# Reading a minibinder's interface with a bacterial dTTP/UTP pyrophosphatase

The surface this binder covers on a bacterial dTTP/UTP pyrophosphatase runs from a group of helices to a neighbouring stretch of loops and strand. It mixes aliphatic and aromatic side chains with polar groups. The binder has 63 residues and lays the first of its two helices across this surface.

Target sequence: MSKFILASASPRRQALLSQLGTPFTVLPADIDERHHAGEVPRDYVMRMSRTKAEHVAQQYPEAWVLGADTIVTIDERILGKPKDAADAAAMLRSLSGRVHDVMTGLALVHHGQGYEALETVSTRIYFRSLSEADISTYIAAKKPFDKAGAYAIQDQDGVFVEQYEGCYTNVVGLPLQRTAAMLRDAGFSLSDT

Starting binder: SAADEYSRIRVQVIVLGHEVDFLLNKVAASGYVSEHDAAMLRRKARQLEELMEAYRSWLRRNQ

Predicted complex (target, then binder):
Amino acid sequence: MSKFILASASPRRQALLSQLGTPFTVLPADIDERHHAGEVPRDYVMRMSRTKAEHVAQQYPEAWVLGADTIVTIDERILGKPKDAADAAAMLRSLSGRVHDVMTGLALVHHGQGYEALETVSTRIYFRSLSEADISTYIAAKKPFDKAGAYAIQDQDGVFVEQYEGCYTNVVGLPLQRTAAMLRDAGFSLSDT
Amino acid sequence: SAADEYSRIRVQVIVLGHEVDFLLNKVAASGYVSEHDAAMLRRKARQLEELMEAYRSWLRRNQ
Repeated sequence: MSKFILASASPRRQALLSQLGTPFTVLPADIDERHHAGEVPRDYVMRMSRTKAEHVAQQYPEAWVLGADTIVTIDERILGKPKDAADAAAMLRSLSGRVHDVMTGLALVHHGQGYEALETVSTRIYFRSLSEADISTYIAAKKPFDKAGAYAIQDQDGVFVEQYEGCYTNVVGLPLQRTAAMLRDAGFSLSDT
Repeated sequence: SAADEYSRIRVQVIVLGHEVDFLLNKVAASGYVSEHDAAMLRRKARQLEELMEAYRSWLRRNQ
């Protein structure tokens, strides 16, 4: 079996991918993540996941590489990882009492085989109204600086999310059913021995 | 194949476990069920996943 690399530093993605039972190593991709003028959220997240996968795959042409990127989007704006506590609070205020989407781009590549599979998965999130105390307490307790939109659904924060429509593990960081299907289509065995 | 079908079901069970955890967090926050009972329900859900994996292993040994 060819080597399998996850091109992501996200601990949540690492934990989720490990549940599929396929061994992998982690090699985060250091790429330019700047948004291009006029780029819609779906195109941005696909470009990020593809660029991360290609960056690593060019260095390891005999390996399978999975790239992933996750954004929170509202009103065609992209909420990435907050820079600091003030930025995190501003993000949570903008989501408060509203509906937003969580989008993940997936890219599976094998440079040596010329293989590329791309997918975007979206989940709709319904947020309750948040008080300033809700926001400040959450930020102090969870320090959500590595999380798009400044929150994680699994942090016992079901209090923020009233409901969702779509793939739940997508919101956590990796849409497991779609990732598993993509890997099977590429010939991976996901059965434990 | 049977192995492919088992793999798809296994992934669905893993996903369902995450979804059950989310729902139990909401129920606990609502006050309808105590934190103790919610924790017990989470433990039972994980036990089910473990039994599914044990059953898979048994099936492969006894083919």

All structures and outcomes here are computed, with no measured affinities behind them. Each mutant is compared with the parent, the best design up to that point. Residues belong to the binder unless marked as the target's.

## 1. Ala3→Met and Phe22→Tyr

Ala3 grazes target Ser191, while Phe22 nestles among target Ile153, Val161, Tyr164 and Tyr168. What follows from enlarging both?

Prediction: The mutant is expected to be a much weaker binder, with no reliable placement on the target. The added hydroxyl may suit the largely nonpolar pocket poorly, though Met3 could also contribute.

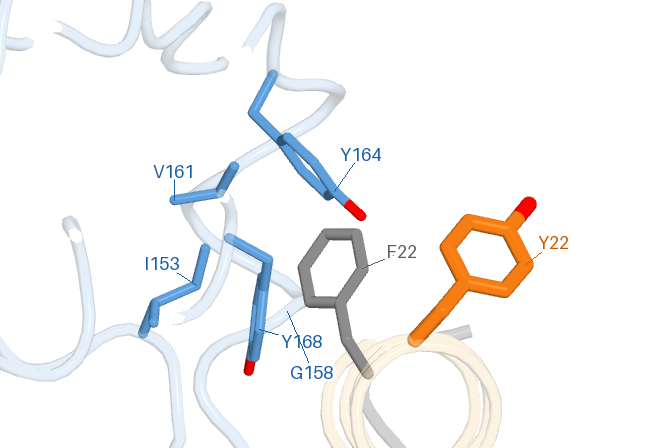
Phe22→Tyr on the parent's pose near target Ile153, Val161, Tyr164 and Tyr168, with the old side chain gray, the new one orange and target residues blue. Here and below, any dashes link polar atoms that lie close in one sampled model; the text follows the consensus of the predictions, so the two can differ.

## 2. Val11→Thr and Phe22→Ile

Val11 sits against target Leu20, Leu176, Gln177 and Ala180, and Phe22 occupies its pocket. How do two β-branched replacements fare?

Prediction: Much weaker binding is expected, and the model finds no convincing pose. Threonine brings a hydroxyl to a greasy patch and isoleucine lacks the ring, so either could be responsible.

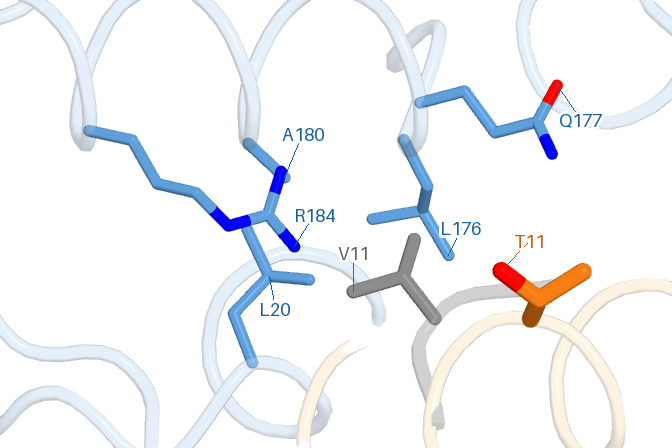
Val11→Thr on the parent's pose, beside target Leu20, Leu176 and Ala180.

## 3. Lys26→Asp and Arg56→His

Lys26 hydrogen-bonds to the backbone of target Glu162, and Arg56, on the second helix, rests against target Asp192. What happens when both give up their positive charge?

Prediction: This pair is expected to make a weaker binder. Neither new residue keeps a steady contact. Aspartate cannot donate to a backbone carbonyl and may be repelled by target Glu162, although its effect is not isolated.

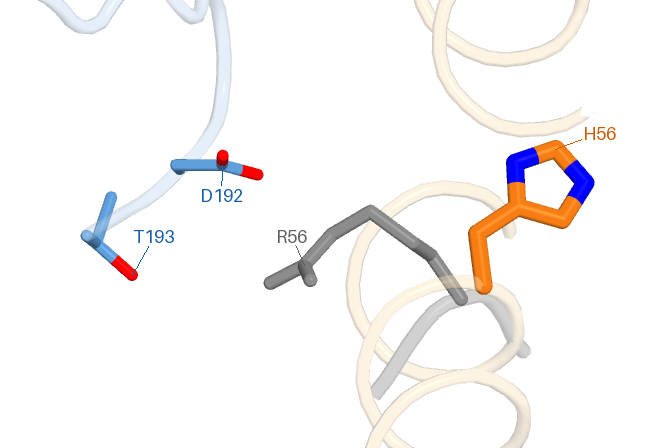
Arg56→His near target Asp192 and Thr193.

## 4. Val11→Ala and Phe22→Ile

Val11 covers the patch around target Leu20 and Leu176, and Phe22 meets target Tyr164 and Tyr168. What do smaller, still nonpolar side chains do?

Prediction: A far weaker binder is expected, without a dependable pose. Both sites plausibly end up underfilled. Because Ile22 also appears in mutant 2, neither result separates out position 11.

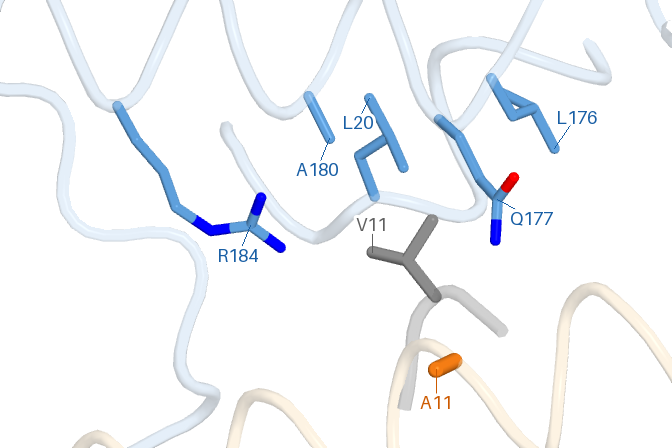
Val11→Ala on the parent's pose, facing target Leu20, Leu176 and Ala180.

## 5. Ser7→Ala and Glu19→Lys

Ser7 hydrogen-bonds to target Arg184. Glu19 hydrogen-bonds to target Tyr164 and leans on target Tyr168. What comes of removing a hydroxyl and reversing a charge?

Prediction: Expected binding falls sharply, and the binder's position becomes uncertain. Both changes remove side-chain oxygens that can accept hydrogen bonds, which may explain the drop.

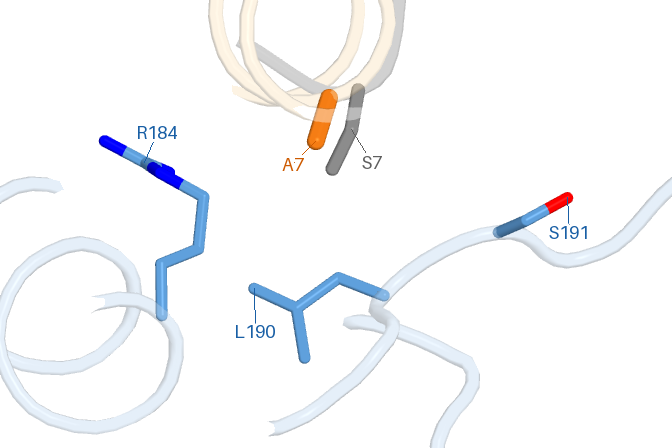
Ser7→Ala beside target Arg184, Leu190 and Ser191.

## 6. Val11→Gly and Glu53→Ile

Val11 packs against target Leu20, Leu176, Gln177 and Ala180, whereas Glu53, on the second helix, has no regular partner. How does this mutant compare?

Prediction: It is expected to bind far more weakly, and no trustworthy complex emerges. Glycine is the likelier cause, since it empties the patch and tends to loosen helices.

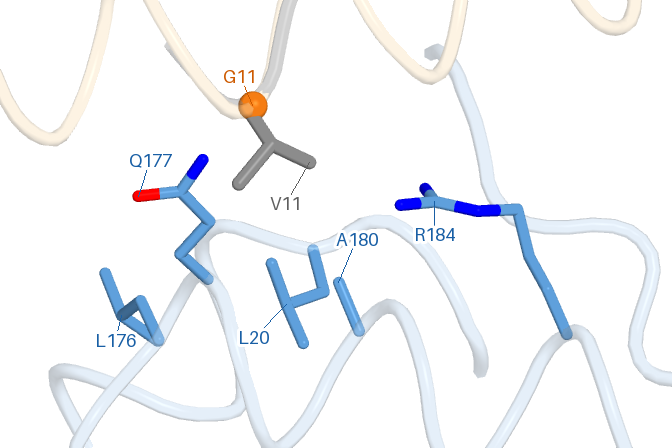
Val11→Gly opposite target Leu20, Leu176 and Ala180.

## 7. Gln12→Asn and Arg56→Ser

Gln12 brushes target Gln177, and Arg56 lies against target Asp192. What is the effect of shortening both?

Prediction: Binding is expected to stay about the same. Asn12 hydrogen-bonds to target Gln177, Ser56 loses touch, and Glu53 now meets target Asp192. Arg56 seems dispensable, or its loss is offset, which points tentatively to Asp26 as the problem in mutant 3.

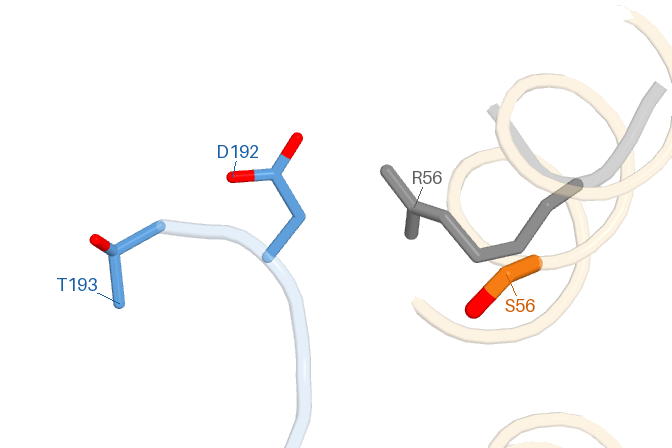
Arg56→Ser near target Asp192 and Thr193.

## 8. Ile14→Thr and Phe22→Leu

Ile14 rests on target Gln19, and Phe22 sits between target Ile153, Val161, Tyr164 and Tyr168. How do threonine and leucine serve here?

Prediction: The expected result is a much weaker binder with no well-defined pose. Leucine is hydrophobic but may not reproduce a flat ring's fit against the tyrosines. Thr14 also gives up nonpolar surface.

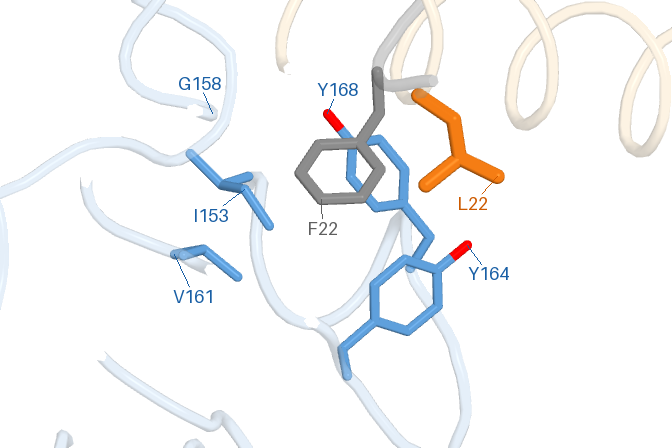
Phe22→Leu on the parent's pose, among target Ile153, Val161, Tyr164 and Tyr168.

## 9. Ile14→Phe and Lys26→Met

Ile14 touches target Gln19, and Lys26 reaches the backbone of target Glu162. What does a ring at one site and an uncharged chain at the other do?

Prediction: Binding is expected to be far weaker, and the model cannot place the mutant with confidence. Methionine lacks lysine's hydrogen-bonding tip, and phenylalanine may crowd target Gln19.

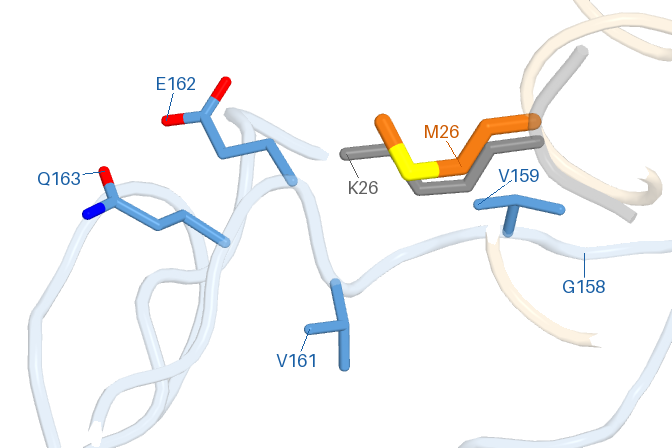
Lys26→Met beside target Val161, Glu162 and Gln163.

## 10. Arg10→Ser and Glu19→Gln

Arg10 hydrogen-bonds to the backbone of target Gln19 and Leu20, while the binder's Glu19 bonds to target Tyr164. How do neutral polar replacements compare?

Prediction: They are expected to give a much weaker binder, whose pose is unresolved. Serine is probably too short to reach the carbonyls that arginine meets, and losing Glu19's charge may add to the cost.

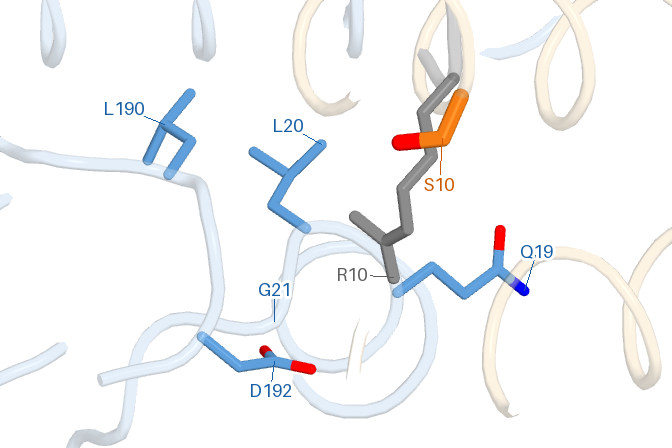
Arg10→Ser near target Gln19, Leu20 and Gly21.

## 11. Arg8→Glu and Leu41→Met

Arg8 lies alongside target Arg184, and Leu41, on the second helix, makes no lasting contact. What does this charge reversal, paired with methionine, bring?

Prediction: The mutant is expected to bind about as well as the parent. Glu8 forms a salt bridge with target Arg184, Met41 stays clear, and Arg60 touches target Thr193. An exposed salt bridge may gain little because water competes for both charges.

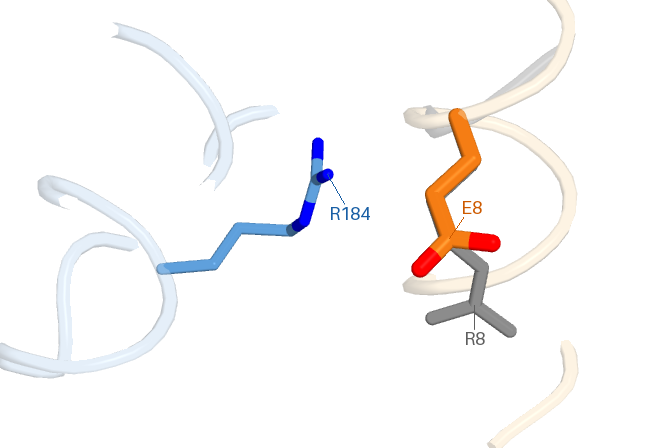
Arg8→Glu next to target Arg184.

## 12. Arg10→Trp and Val15→Phe

Arg10 bonds to the target backbone at Gln19 and Leu20, and Val15 packs against target Leu176 and Gln177. What happens with aromatics at both?

Prediction: A weaker binder is expected. Trp10 only skims target Gln19, while Phe15 lies on target Cys167, Thr169 and Gln177. Asn25 gains a backbone bond to target Gln154, and Arg60 meets target Asp192. These additions apparently fail to make up for Arg10's lost bonds.

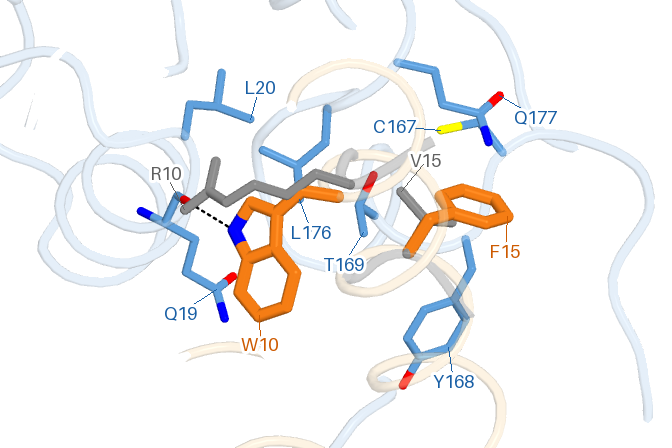
Val15→Phe and Arg10→Trp with target Gln19, Leu20, Cys167, Thr169 and Gln177.

## 13. Leu41→Met and Gln47→Glu

Both residues sit on the second helix, and neither holds a steady contact with the target. What results from changing them together?

Prediction: This mutant is expected to be a much stronger binder, and it becomes the parent. Neither new residue engages the target. Elsewhere, Asp4 meets target Arg184, Lys26 adds a backbone bond to target Val161, His36 bonds to target Gln163, and Asn25 stops packing on target Gln156.

The effect seems indirect, perhaps through helix packing or overall charge. Met41 brought no clear gain in mutant 11, hinting at Glu47 or the combination.

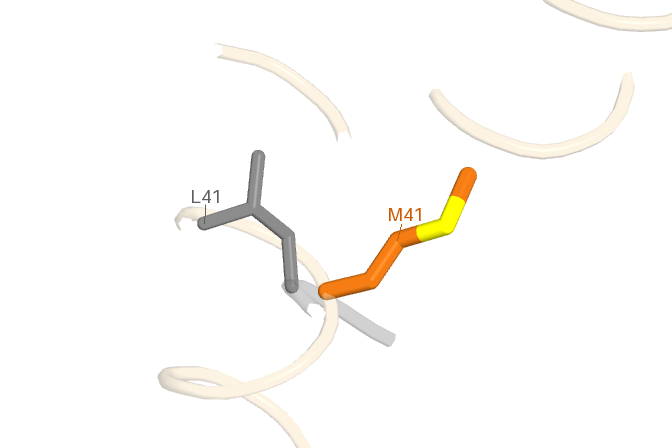
Leu41→Met with the old binder laid onto the new pose, and no target residue near enough to draw.

## 14. Asp4→Tyr and Phe22→Ala

In the parent, now carrying Met41 and Glu47, Asp4 touches target Arg184 and Phe22 fills its pocket. What if one site gains a ring and the other loses one?

Prediction: Far weaker binding is expected. Tyr4 still touches target Arg184, but Ala22 keeps only target Tyr168, losing target Ile153, Val161 and Tyr164. The vacated pocket is the likeliest explanation.

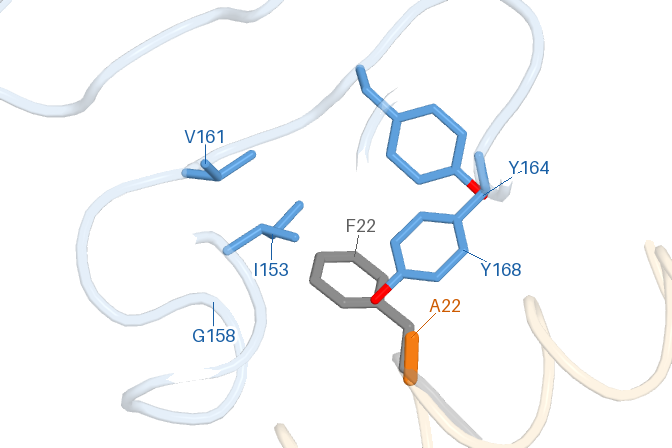
Phe22→Ala amid target Ile153, Val161, Tyr164 and Tyr168.

## 15. Glu19→Arg and Lys26→Met

Glu19 contacts target Tyr164 and Tyr168, and Lys26 bonds to the backbone of target Val161 and Glu162. How does the binder respond when the positive charge moves to position 19?

Prediction: It is expected to become a much weaker binder, lacking any settled pose. Met26 cannot make lysine's bonds, and arginine may fit poorly beside the tyrosines. Their shares cannot be separated.

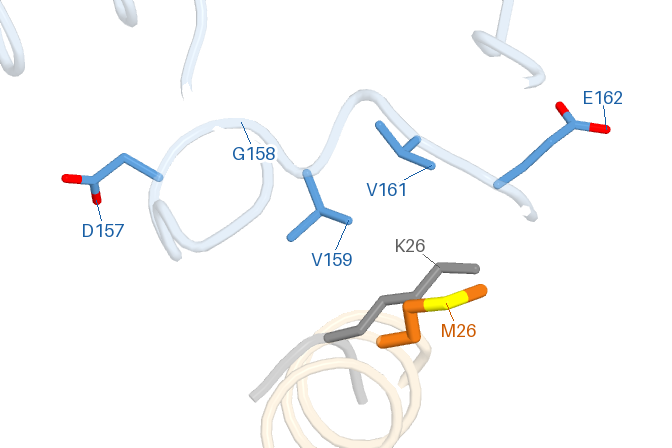
Lys26→Met near target Val159, Val161 and Glu162.

## 16. Asn25→Gly and Tyr32→His

Neither Asn25, on the first helix, nor Tyr32, in the connecting loop, steadily touches the target in this parent. What do smaller residues do there?

Prediction: Little difference in binding is expected, and neither replacement makes a steady contact. Lys26 gains packing on target Glu162 but loses its bond to target Val161, and Arg10 loses its bond to target Leu20. These shifts appear minor or roughly balanced.

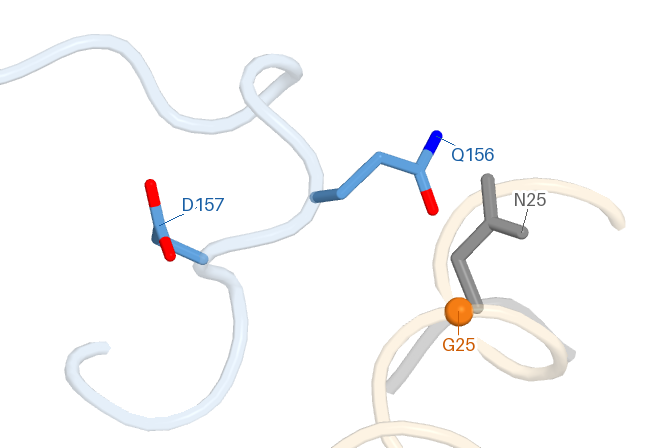
Asn25→Gly near target Gln156 and Asp157.

## 17. Val20→Lys and Tyr55→Lys

Val20 and Tyr55, one on each helix, have no steady partner on the target. What comes of making both lysine?

Prediction: A stronger binder is expected, and this mutant becomes the parent. Neither lysine engages the target, but Asn25 now meets target Asp155 and Tyr32 meets target Val159. Arg8 leaves target Arg184, and the bonds from Glu19 to target Tyr164 and His36 to target Gln163 disappear. Lysine may suit the helices' surfaces better, though the contacts do not settle the cause.

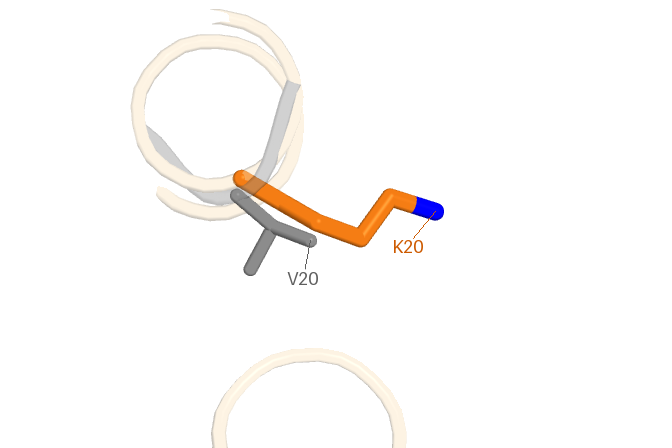
Val20→Lys, with no target residue close enough to show.

## 18. Asp4→Leu and Ala28→Leu

In the parent, which now includes Lys20 and Lys55, Asp4 rests on target Arg184 and Ala28 just reaches target Gln156. How does leucine fare at both?

Prediction: The mutant is expected to be a weaker binder. Leu4 stays on target Arg184, and Leu28 finds no steady partner. His18 gains target Leu16, Phe22 gains target Gly158, and Asn25 trades target Asp155 for Asp157. Val11 loses target Leu176, and Tyr32 loses target Val159. Lost packing, or the missing negative charge near the arginine, could be the reason.

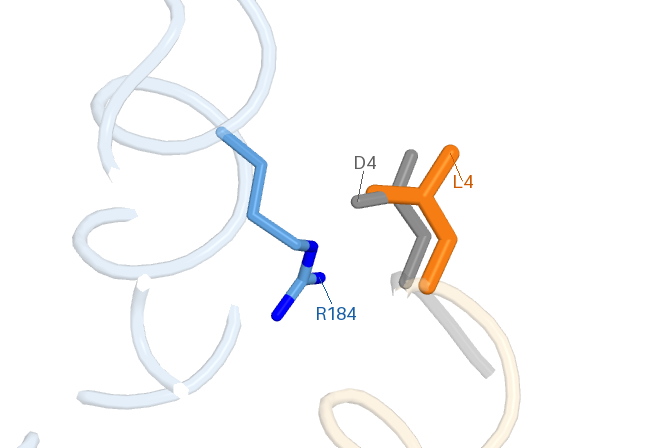
Asp4→Leu beside target Arg184.

## What this target wants from a binder

The best design is mutant 17, which carries Val20→Lys, Leu41→Met, Gln47→Glu and Tyr55→Lys. It is expected to be a much stronger binder than the starting design, and its interface is modelled with confidence.

Final binder: SAADEYSRIRVQVIVLGHEKDFLLNKVAASGYVSEHDAAMMRRKARELEELMEAKRSWLRRNQ

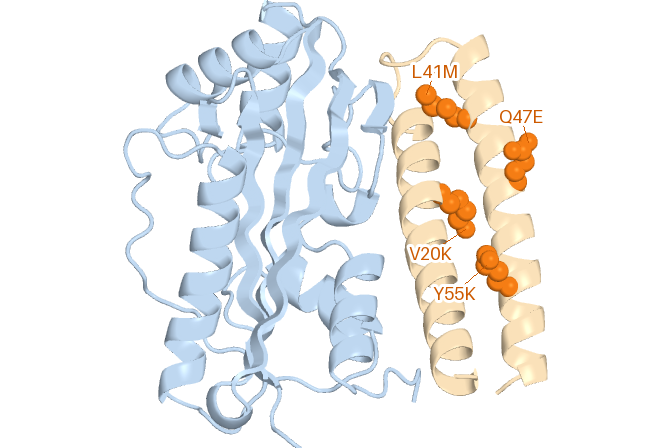
The final complex, with the target pale blue, the binder pale orange and side chains that differ from the start as orange spheres.

The predictions favor keeping the first helix's contact face, although changes come in pairs, so individual roles are inferred. Position 22 suits phenylalanine, set among target Ile153, Val161, Tyr164 and Tyr168. Position 11 suits a compact hydrophobe, valine, against target Leu20, Leu176 and Ala180. Ile14 and Val15 add packing on target Gln19 and Gln177.

Long, positively charged hydrogen-bond donors are favored for reaching the target's backbone: Arg10 at target Gln19, Leu20 and Ser191, and Lys26 at target Val161 and Glu162. Ser7 and Asp4 offer polar partners to target Arg184. His18, never varied, bonds to target Gln19 and packs on target Tyr168 and Thr169, while Tyr32 ends up against target Arg128, Val159 and Phe160.

The predictions argue against shrinking Val11, swapping out Phe22, or removing the charged tips of Arg10 and Lys26. Every mutant that replaces Glu19 also fares badly, though its bond to target Tyr164 is absent from the final model. The predicted gains come from changes outside the contact face, with the contact residues left in place.